Target, an RNA-binding S4 domain-containing protein from Bacteroidota: MSEDKSIRIDKYLWSVRIYKTRSIASEECRKGRILIGNVQVKPSRTITQNEIITVRKPPVNFTYRIIEPIENRVSAKLVQQFIENITPEEEKLKLDFRHTSGTFYREKGTGRPTKKERRLIDRLKDGKDTG

Starting design, a 94-residue minibinder: GEDDDEVDEEDEEEMRELRRQYRRFMREVRRELRRLARRGELTLEQYRSALQLARYMYQYVIDNFQPAIAFDAGFTPEYYLRVIRRYVEYYRSQ

This is the structural model for those sequences.
């Protein structure tokens, strides 16, 4: 067993540069944007190697695996030694035309999308054209 | 904490570089879309929509990421340029 020392998730998130400051990391935990095992966690939740963290940055949910808990902020070049991004590619598709085009409809005043806009939105949402 | 609430110098430098990359990205997007519109390959509405998408994607990255994390996740200017090109291609295909 290691020492009795435990590493808090808010310090870890700051250490691996997911958030700019620990205060921001703590606040994001309190807002329910950080989950482990589908459960929202308090800033004081301790973490261990290989745990899976979800970081919600609406509309996208990012998923990370803890490689090594740390509590001191590291240089950007070193971050990948301590945390692995395992976010599914389909999560990134949530930054698509549906989110933006809905705004356009409401702002135009005419209210109706063209058939071409609908097709483009659908294909960007699908994201399955790689082969 | 001791220094947990201060943005460090590396973060500031990374943000400056990210802004430079995205400013270049936006310049490229505007140039490409303007060229297509002049050739009659985009309507004015399509041109405006593509620009708004590019601004939305840029703002999302600026609001939510440190550059190292964003690039590791694949949210690079090149990725977003590819998304914009797909948007344009579908509208040109009629």
């Amino acid at each position: 067993m290691s020492e009795d020392k435990s590493i808090r998730i808010d310090k870890y998130l700051w250490s691996v540069r997911i958030y700019k400051t620990r205060s921001i990391a703590s606040e994001e935990c309190r807002k329910g944007r950080i989950l482990i095992g589908n459960v929202q966690v308090k800033p004081s939740r301790t973490i261990t190697q290989n745990e899976i963290i979800t970081v919600r940055k609406p509309p996208v949910n990012f998923t990370y695996r803890i490689i090594e808990p740390i509590e001191n902020r590291v240089s950007a070049k070193l971050v990948q030694q301590f945390i692995e991004n395992i976010t599914p590619e389909e999560e990134k598709l949530k930054l698509d035309f549906r989110h933006t085009s809905g705004t356009f409809y409401r702002e135009k005043g005419t209210g109706r999308p063209t058939k071409k806009e609908r097709r483009l939105i659908d294909r960007l949402k699908d994201g399955k054209d790689t082969g | 904490g001791e220094d947990d609430d201060e943005v460090d110098e590396e973060d500031e430098e990374e943000m400056r570089e990210l802004r430079r990359q995205y400013r270049r990205f936006m310049r490229e997007v505007r140039r490409e879309l303007r060229r297509l519109a002049r050739r009659g390959e985009l309507t004015l509405e399509q041109y405006r929509s593509a620009l708004q998408l590019a601004r939305y994607m840029y703002q999302y990255v600026i609001d939510n990421f440190q550059p190292a994390i964003a690039f590791d996740a694949g949210f690079t200017p090149e990725y977003y340029l590819r998304v914009i090109r797909r948007y344009v291609e579908y509208y040109r295909s009629q």

The site includes a basic patch, where target R17, R22 and R73 meet the binder's acidic N-terminus, and a more hydrophobic surface around target F62 and L95, which holds binder Y56, Y60, F65 and F75. All structures and binding effects here are computed, not measured. Each round edits the best design so far, which I call the reference.

Round 1 combines S49->D and Y87->F. Binder S49, in helix 2, rests against target F104, while binder Y87, in helix 4, has no lasting partner. My read on the prediction: probably no real difference in affinity. The binder shifts, its F87 meets target F97, its D49 only grazes target F104, and its D72 lets go of target Q80. Gains and losses may cancel, and neither edit is kept.

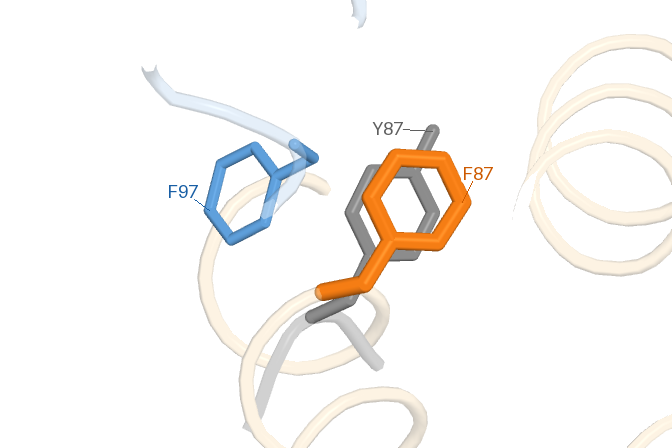
Y87->F beside target F97, with the old binder laid onto the new pose, the old side chain in gray, the new in orange and the target in blue. Dashes in these pictures mark polar contacts in a single prediction; a bond that most other predictions lack is treated as absent in the text.

Round 2 tries I69->Q in helix 3, where the isoleucine lightly brushes target V16, R17, Y64 and V79. The edit has no appreciable effect on predicted binding and is set aside. In a shifted pose, the glutamine lies against target I18 and hydrogen bonds to target K57 and Y64. Those bonds may only repay the cost of taking an amide out of water.

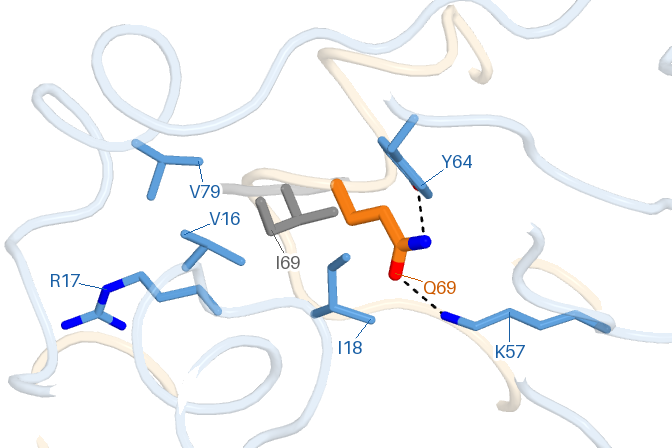
I69->Q among target V16, R17, I18, K57, Y64 and V79.

Round 3 reverses a charge in helix 2 with E45->R, replacing a glutamate that forms a salt bridge with target K108. Here the edit keeps modelled binding steady, so the reference stays. The arginine only skims target E107 and E117, and the binder moves so that its L44 reaches target L120. The original bridge seems dispensable, or the new packing makes up for it.

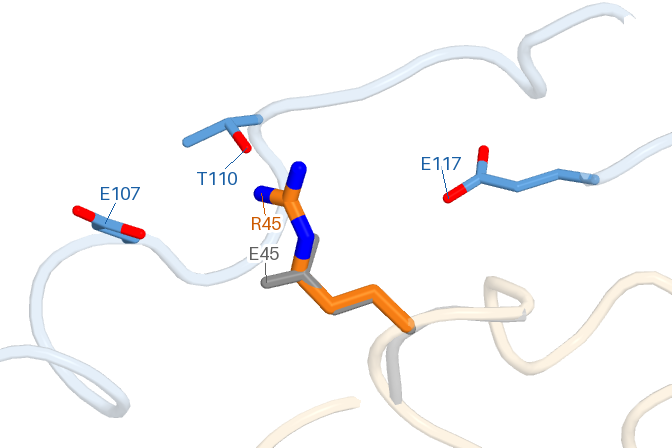
E45->R with target E107, T110 and E117, the old binder overlaid on the new pose.

Round 4 is D8->Q in the N-terminal loop, where the aspartate pairs with target R17 and R73. This is expected to leave binding as is, and it is not carried forward. The glutamine hardly reaches target R73, and binder E10 loses its hydrogen bond to target S75. However, the pose adjusts and binder E14 picks up target R17, which suggests that neighboring acids can cover for one another.

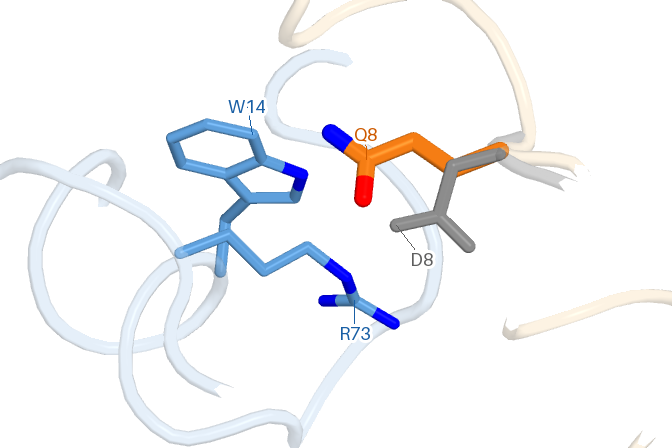
D8->Q with target W14 and R73, the old binder overlaid on the new pose.

Round 5 pairs D5->N in that loop with E10->D in helix 1. Binder D5 hydrogen bonds to target S23, while binder E10 bridges to target R17 and bonds to target S75 and the A76 backbone. With both edits in the binder, predicted affinity is likely on par with the reference, which stands. The asparagine bonds to the backbone of target S23, but the shortened acid loses its hold. New packing elsewhere, including binder L44 on target L120 and binder Y90 on target F97, may compensate.

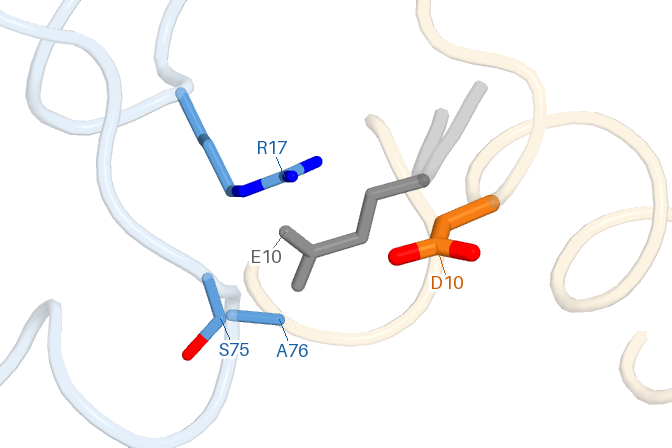
E10->D with target R17, S75 and A76.

Round 6 makes D11->T in helix 1, where the aspartate forms salt bridges with target R17 and R73. If we introduce this edit, what we see is tighter predicted binding, and it becomes the reference. The threonine hydrogen bonds to both arginines and also sits against target K20. As the pose shifts, binder E14 pairs with target R17, though binder D72 loses its packing on target Q80. In such an acidic stretch, a small polar residue that also packs may be worth more than another charge.

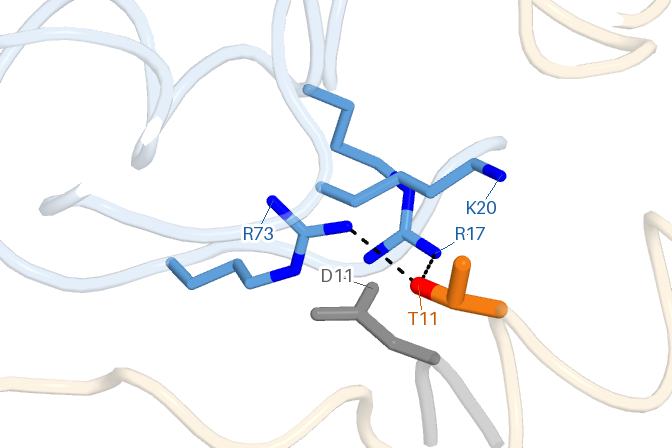
D11->T with target R17, K20 and R73.

Round 7 tests A73->Y in helix 3, where the alanine's backbone hydrogen bonds to target K92. I read the computed result as probably no real change in affinity, so the alanine stays. The binder repositions and the tyrosine finds no stable partner, so the added ring apparently has little to offer here.

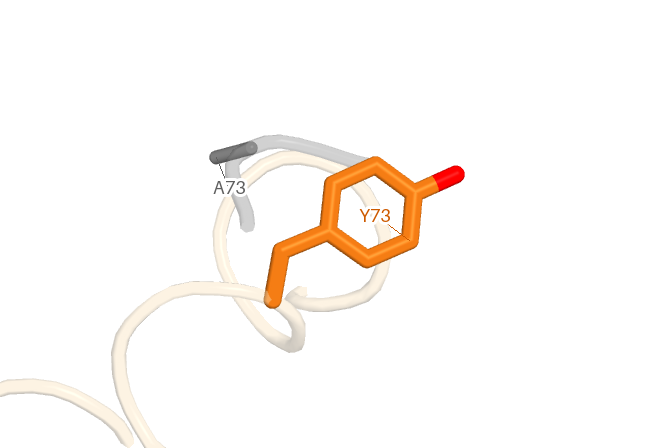
A73->Y with the old binder overlaid on the new pose and no target residue near enough to draw.

Round 8 puts V83->K into helix 4, where the valine just grazes target D96. The edit makes no clear difference to predicted binding and is dropped. The lysine forms a salt bridge with target D96 and leans on target F97, but also approaches target R98. That repulsion, along with binder Y60 leaving target V60 as the pose moves, could offset the attraction.

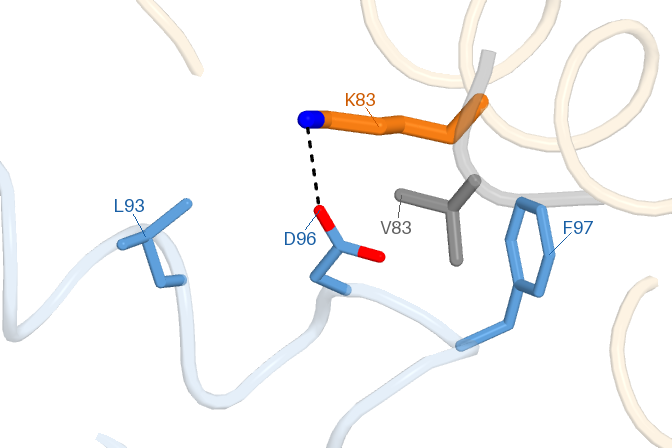
V83->K with target L93, D96 and F97.

Round 9 is D4->E in the N-terminal loop. The aspartate lies against target W14 and R22, with a backbone-to-backbone hydrogen bond to the latter. Here the edit raises predicted binding and joins D11->T in the reference. The glutamate keeps those contacts and adds salt bridges to target K11 and R22, probably because the extra methylene brings its carboxylate within reach. Binder Q66 also engages target R17 more fully, while binder D5 and E10 give up some contact.

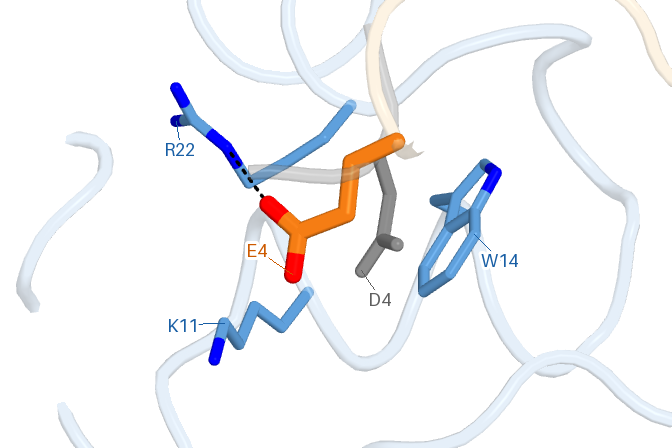
D4->E with target K11, W14 and R22, the old binder overlaid on the new pose.

Round 10 returns to helix 2 with E45->Q. In the current reference, this glutamate makes only glancing contact with target K108. The edit is expected to weaken binding and is not kept. The glutamine settles against target E107, and binder Y60 against target K57. These contacts don't explain the loss, and since arginine was tolerated earlier, I wouldn't blame the missing negative charge alone.

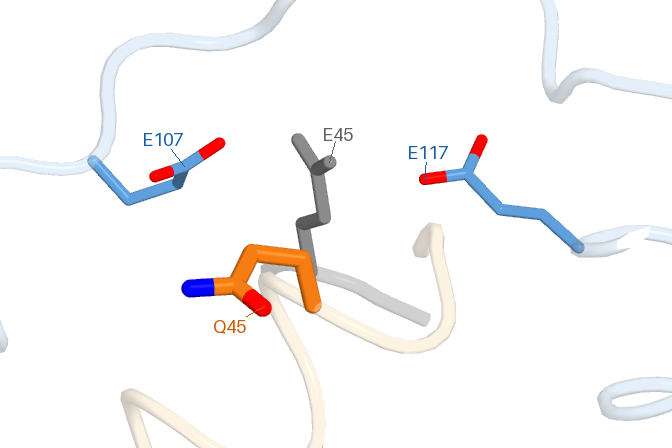
E45->Q with target E107 and E117, the old binder overlaid on the new pose.

Round 11 makes Q66->K in the loop between helices 2 and 3. The glutamine hydrogen bonds to the backbone of target R17 and Y19 and the side chains of target R17 and R73, and also touches target K20. With this edit in the binder, the prediction is likely poorer binding than the reference, so glutamine stays. The lysine merely brushes target I18, and binder I69 comes off target R17. Lysine cannot both donate and accept hydrogen bonds as an amide does, and its charge probably suits this basic patch poorly.

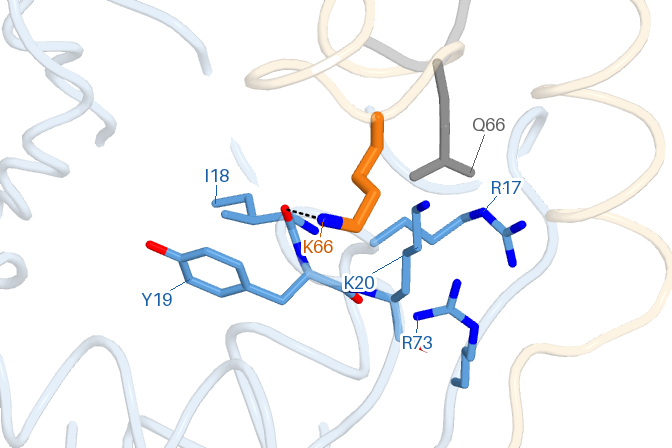
Q66->K with target R17, I18, Y19, K20 and R73.

Round 12 combines E45->F in helix 2 with F65->M in the following loop. The glutamate scarcely reaches target K108, and the original phenylalanine rests on target F62. If we introduce both, we see steady modelled binding, and the reference is unchanged. Binder F45 lies along target T103, R106 and E107, and binder M65 retains target F62. Packing lost at binder I69 and Y87 may balance any gain, though the edits can't be judged separately.

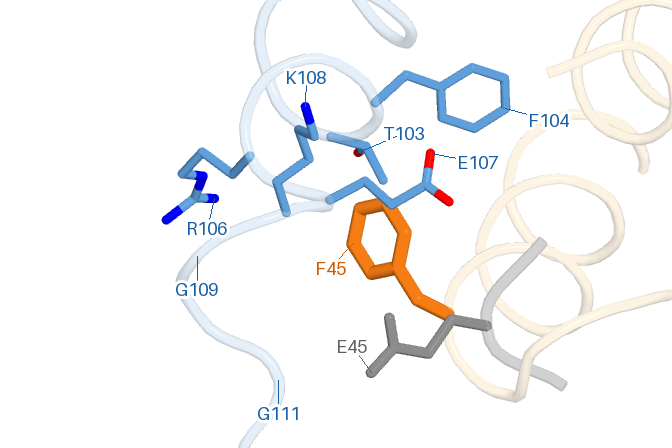
E45->F with target T103, F104, R106, E107, K108, G109 and G111.

Round 13 tries R34->S in helix 1, where the arginine has no persistent contact with the target. My read on this one: probably a loss in predicted affinity, so it is discarded. The serine has no partner either. Binder E10 and Y87 lose packing on target S75 and Y105 respectively, while binder Y60 gains target K57. Nothing local accounts for the result, although serine's lower helix propensity could matter.

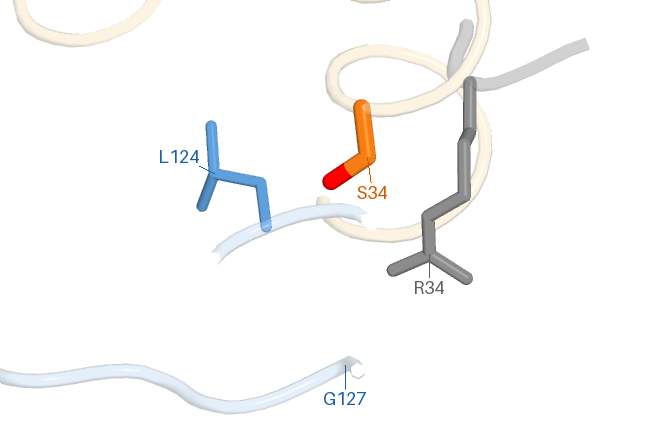
R34->S with target L124 and G127.

Round 14 brings together M57->L in helix 2 and D72->M in helix 3. Binder M57 only skims target L95, and binder D72 hydrogen bonds to target N85. The pair improves computed binding, and both edits enter the reference. Binder L57 now fits against target L95, and binder M72 lies across target Q80 and N85. The pose also shifts, bringing binder L36 onto target L120 and binder E32 into a salt bridge with target R123, though binder R35 nears that same positive charge. Better nonpolar packing is a plausible cause, but neither edit can take the credit alone.

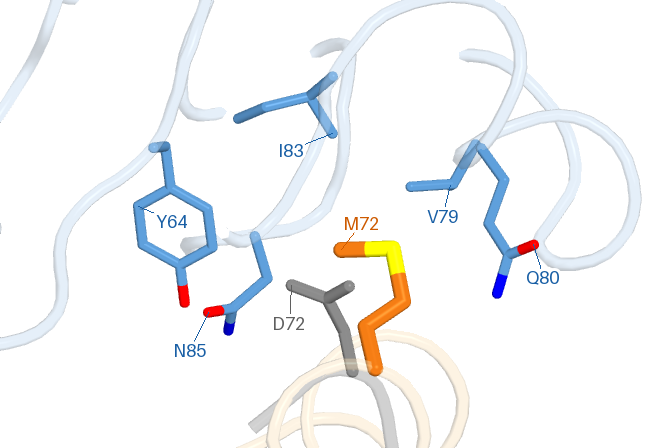
D72->M with target Y64, V79, Q80, I83 and N85, the old binder overlaid on the new pose.

Round 15 is I84->V in helix 4, where the isoleucine has a faint contact with target L124. Here the edit holds predicted binding level and is left out. The valine has no steady partner. The binder shifts, trading the helix 1 contacts just described for binder R34 on target L124 and binder L44 on target I121. This flank may have several comparable ways to sit.

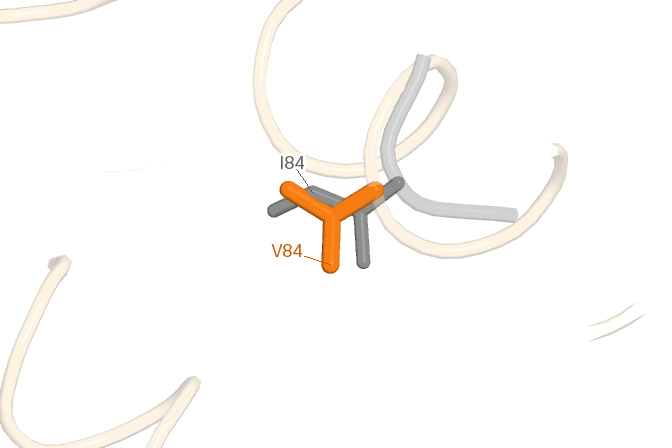
I84->V with the old binder overlaid on the new pose and no target residue close enough to show.

Round 16 makes E78->A, at a helix 4 position with no regular target partner. It is expected to leave binding much as it is, and the reference stands. The alanine is likewise out of contact, which probably explains the indifference, although the pose moves and binder E41 stops packing against target K116.

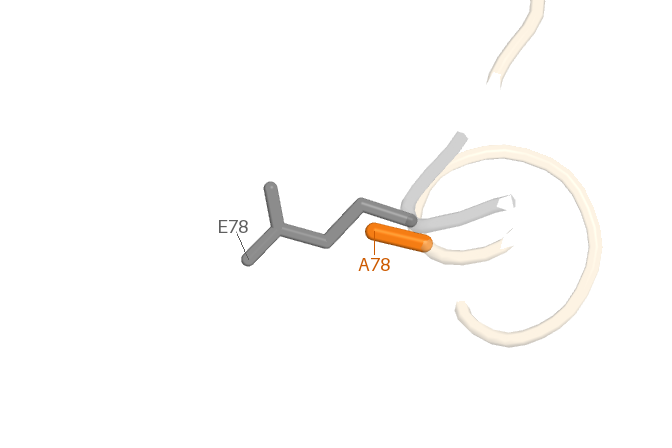
E78->A with the old binder overlaid on the new pose and no target residue within drawing range.

Round 17 tests L53->H in helix 2, where the leucine makes no sustained contact with the target. With histidine in the binder, modelled affinity is likely level with the reference, so leucine remains. The histidine bonds to the backbone of target L95 and F97 and nestles against target D96, F97 and T100. But the pose changes, and helix 1 gives up contacts with target L120 and R123, so the local gain may be paid for elsewhere.

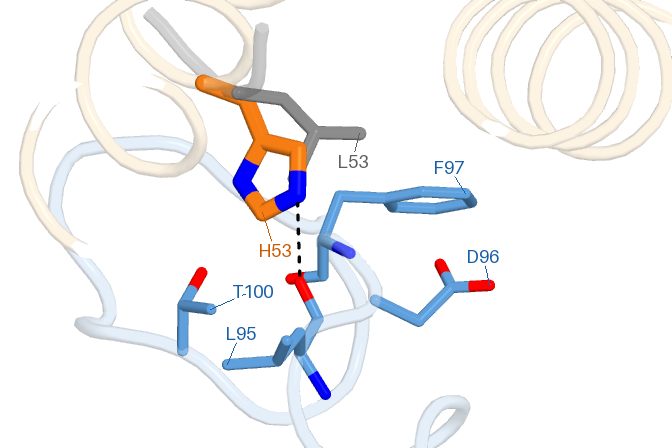
L53->H with target L95, D96, F97 and T100, the old binder overlaid on the new pose.

Round 18 pairs T11->Q in helix 1 with R92->K in helix 4. The threonine engages target R17, K20 and R73, and the arginine forms a salt bridge with target E117. If we introduce these edits, we see looser predicted binding, and neither is kept. In the shifted pose, the glutamine only grazes the threonine's partners, the lysine loses target E117, and binder M15 leaves target K20. Both positions may depend on side-chain shape, but either edit could be responsible.

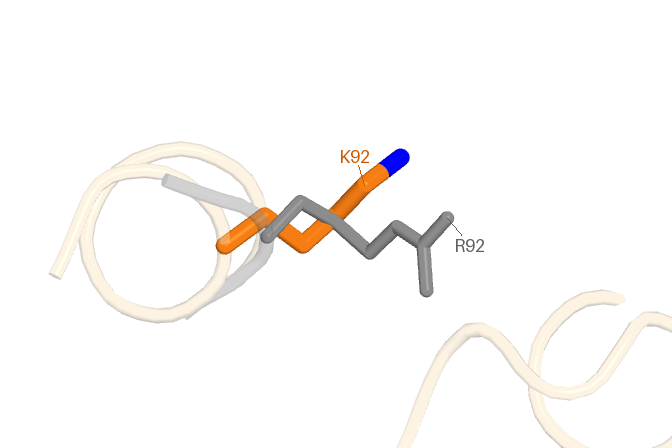
R92->K with the old binder overlaid on the new pose and no target residue near enough to draw.

The best design is the one from round 14, carrying D4->E, D11->T, M57->L and D72->M. It is predicted to be a far better binder than the start, with a confidently modelled interface.

Final design: GEDEDEVDEETEEEMRELRRQYRRFMREVRRELRRLARRGELTLEQYRSALQLARYLYQYVIDNFQPAIAFMAGFTPEYYLRVIRRYVEYYRSQ

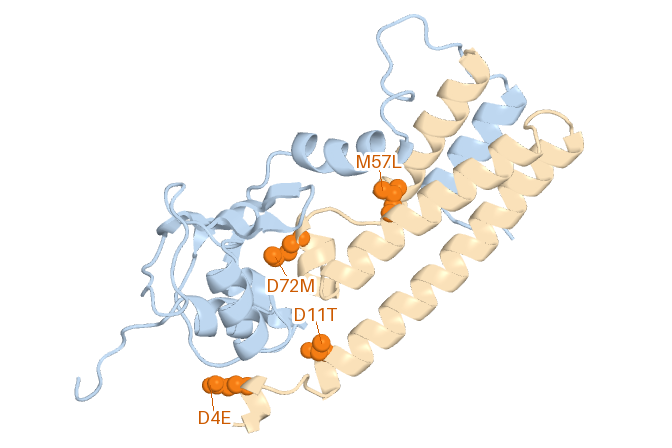
The whole final complex, with the target in pale blue, the binder in pale orange and side chains that differ from the start as orange spheres.

At the target's basic patch, the predictions favor acids with enough reach, mixed with neutral hydrogen bonders. That means glutamate at binder position 4 for target K11 and R22, threonine at binder position 11 for target R17, K20 and R73, and glutamine at binder position 66 for the backbone of target R17 and Y19. Binder D8, E10 and E14 supply the surrounding negative charge, apparently with some redundancy.

Across the middle of the site, they favor nonpolar packing: binder Y56, Y60, F65 and F75 around target F62 and L95, plus binder L57 and M72, tested only together, against target L95, Q80 and N85. On the flank, binder helices 1 and 4 meet target L120, I121 and L124, though these contacts rearrange readily.

In the binder, the predictions argue against lysine at 66, glutamine at 45, serine at 34, and glutamine at 11 combined with lysine at 92. They also give little reason to chase new contacts for their own sake, since those made at binder positions 53, 69 and 83 leave computed binding about where it was.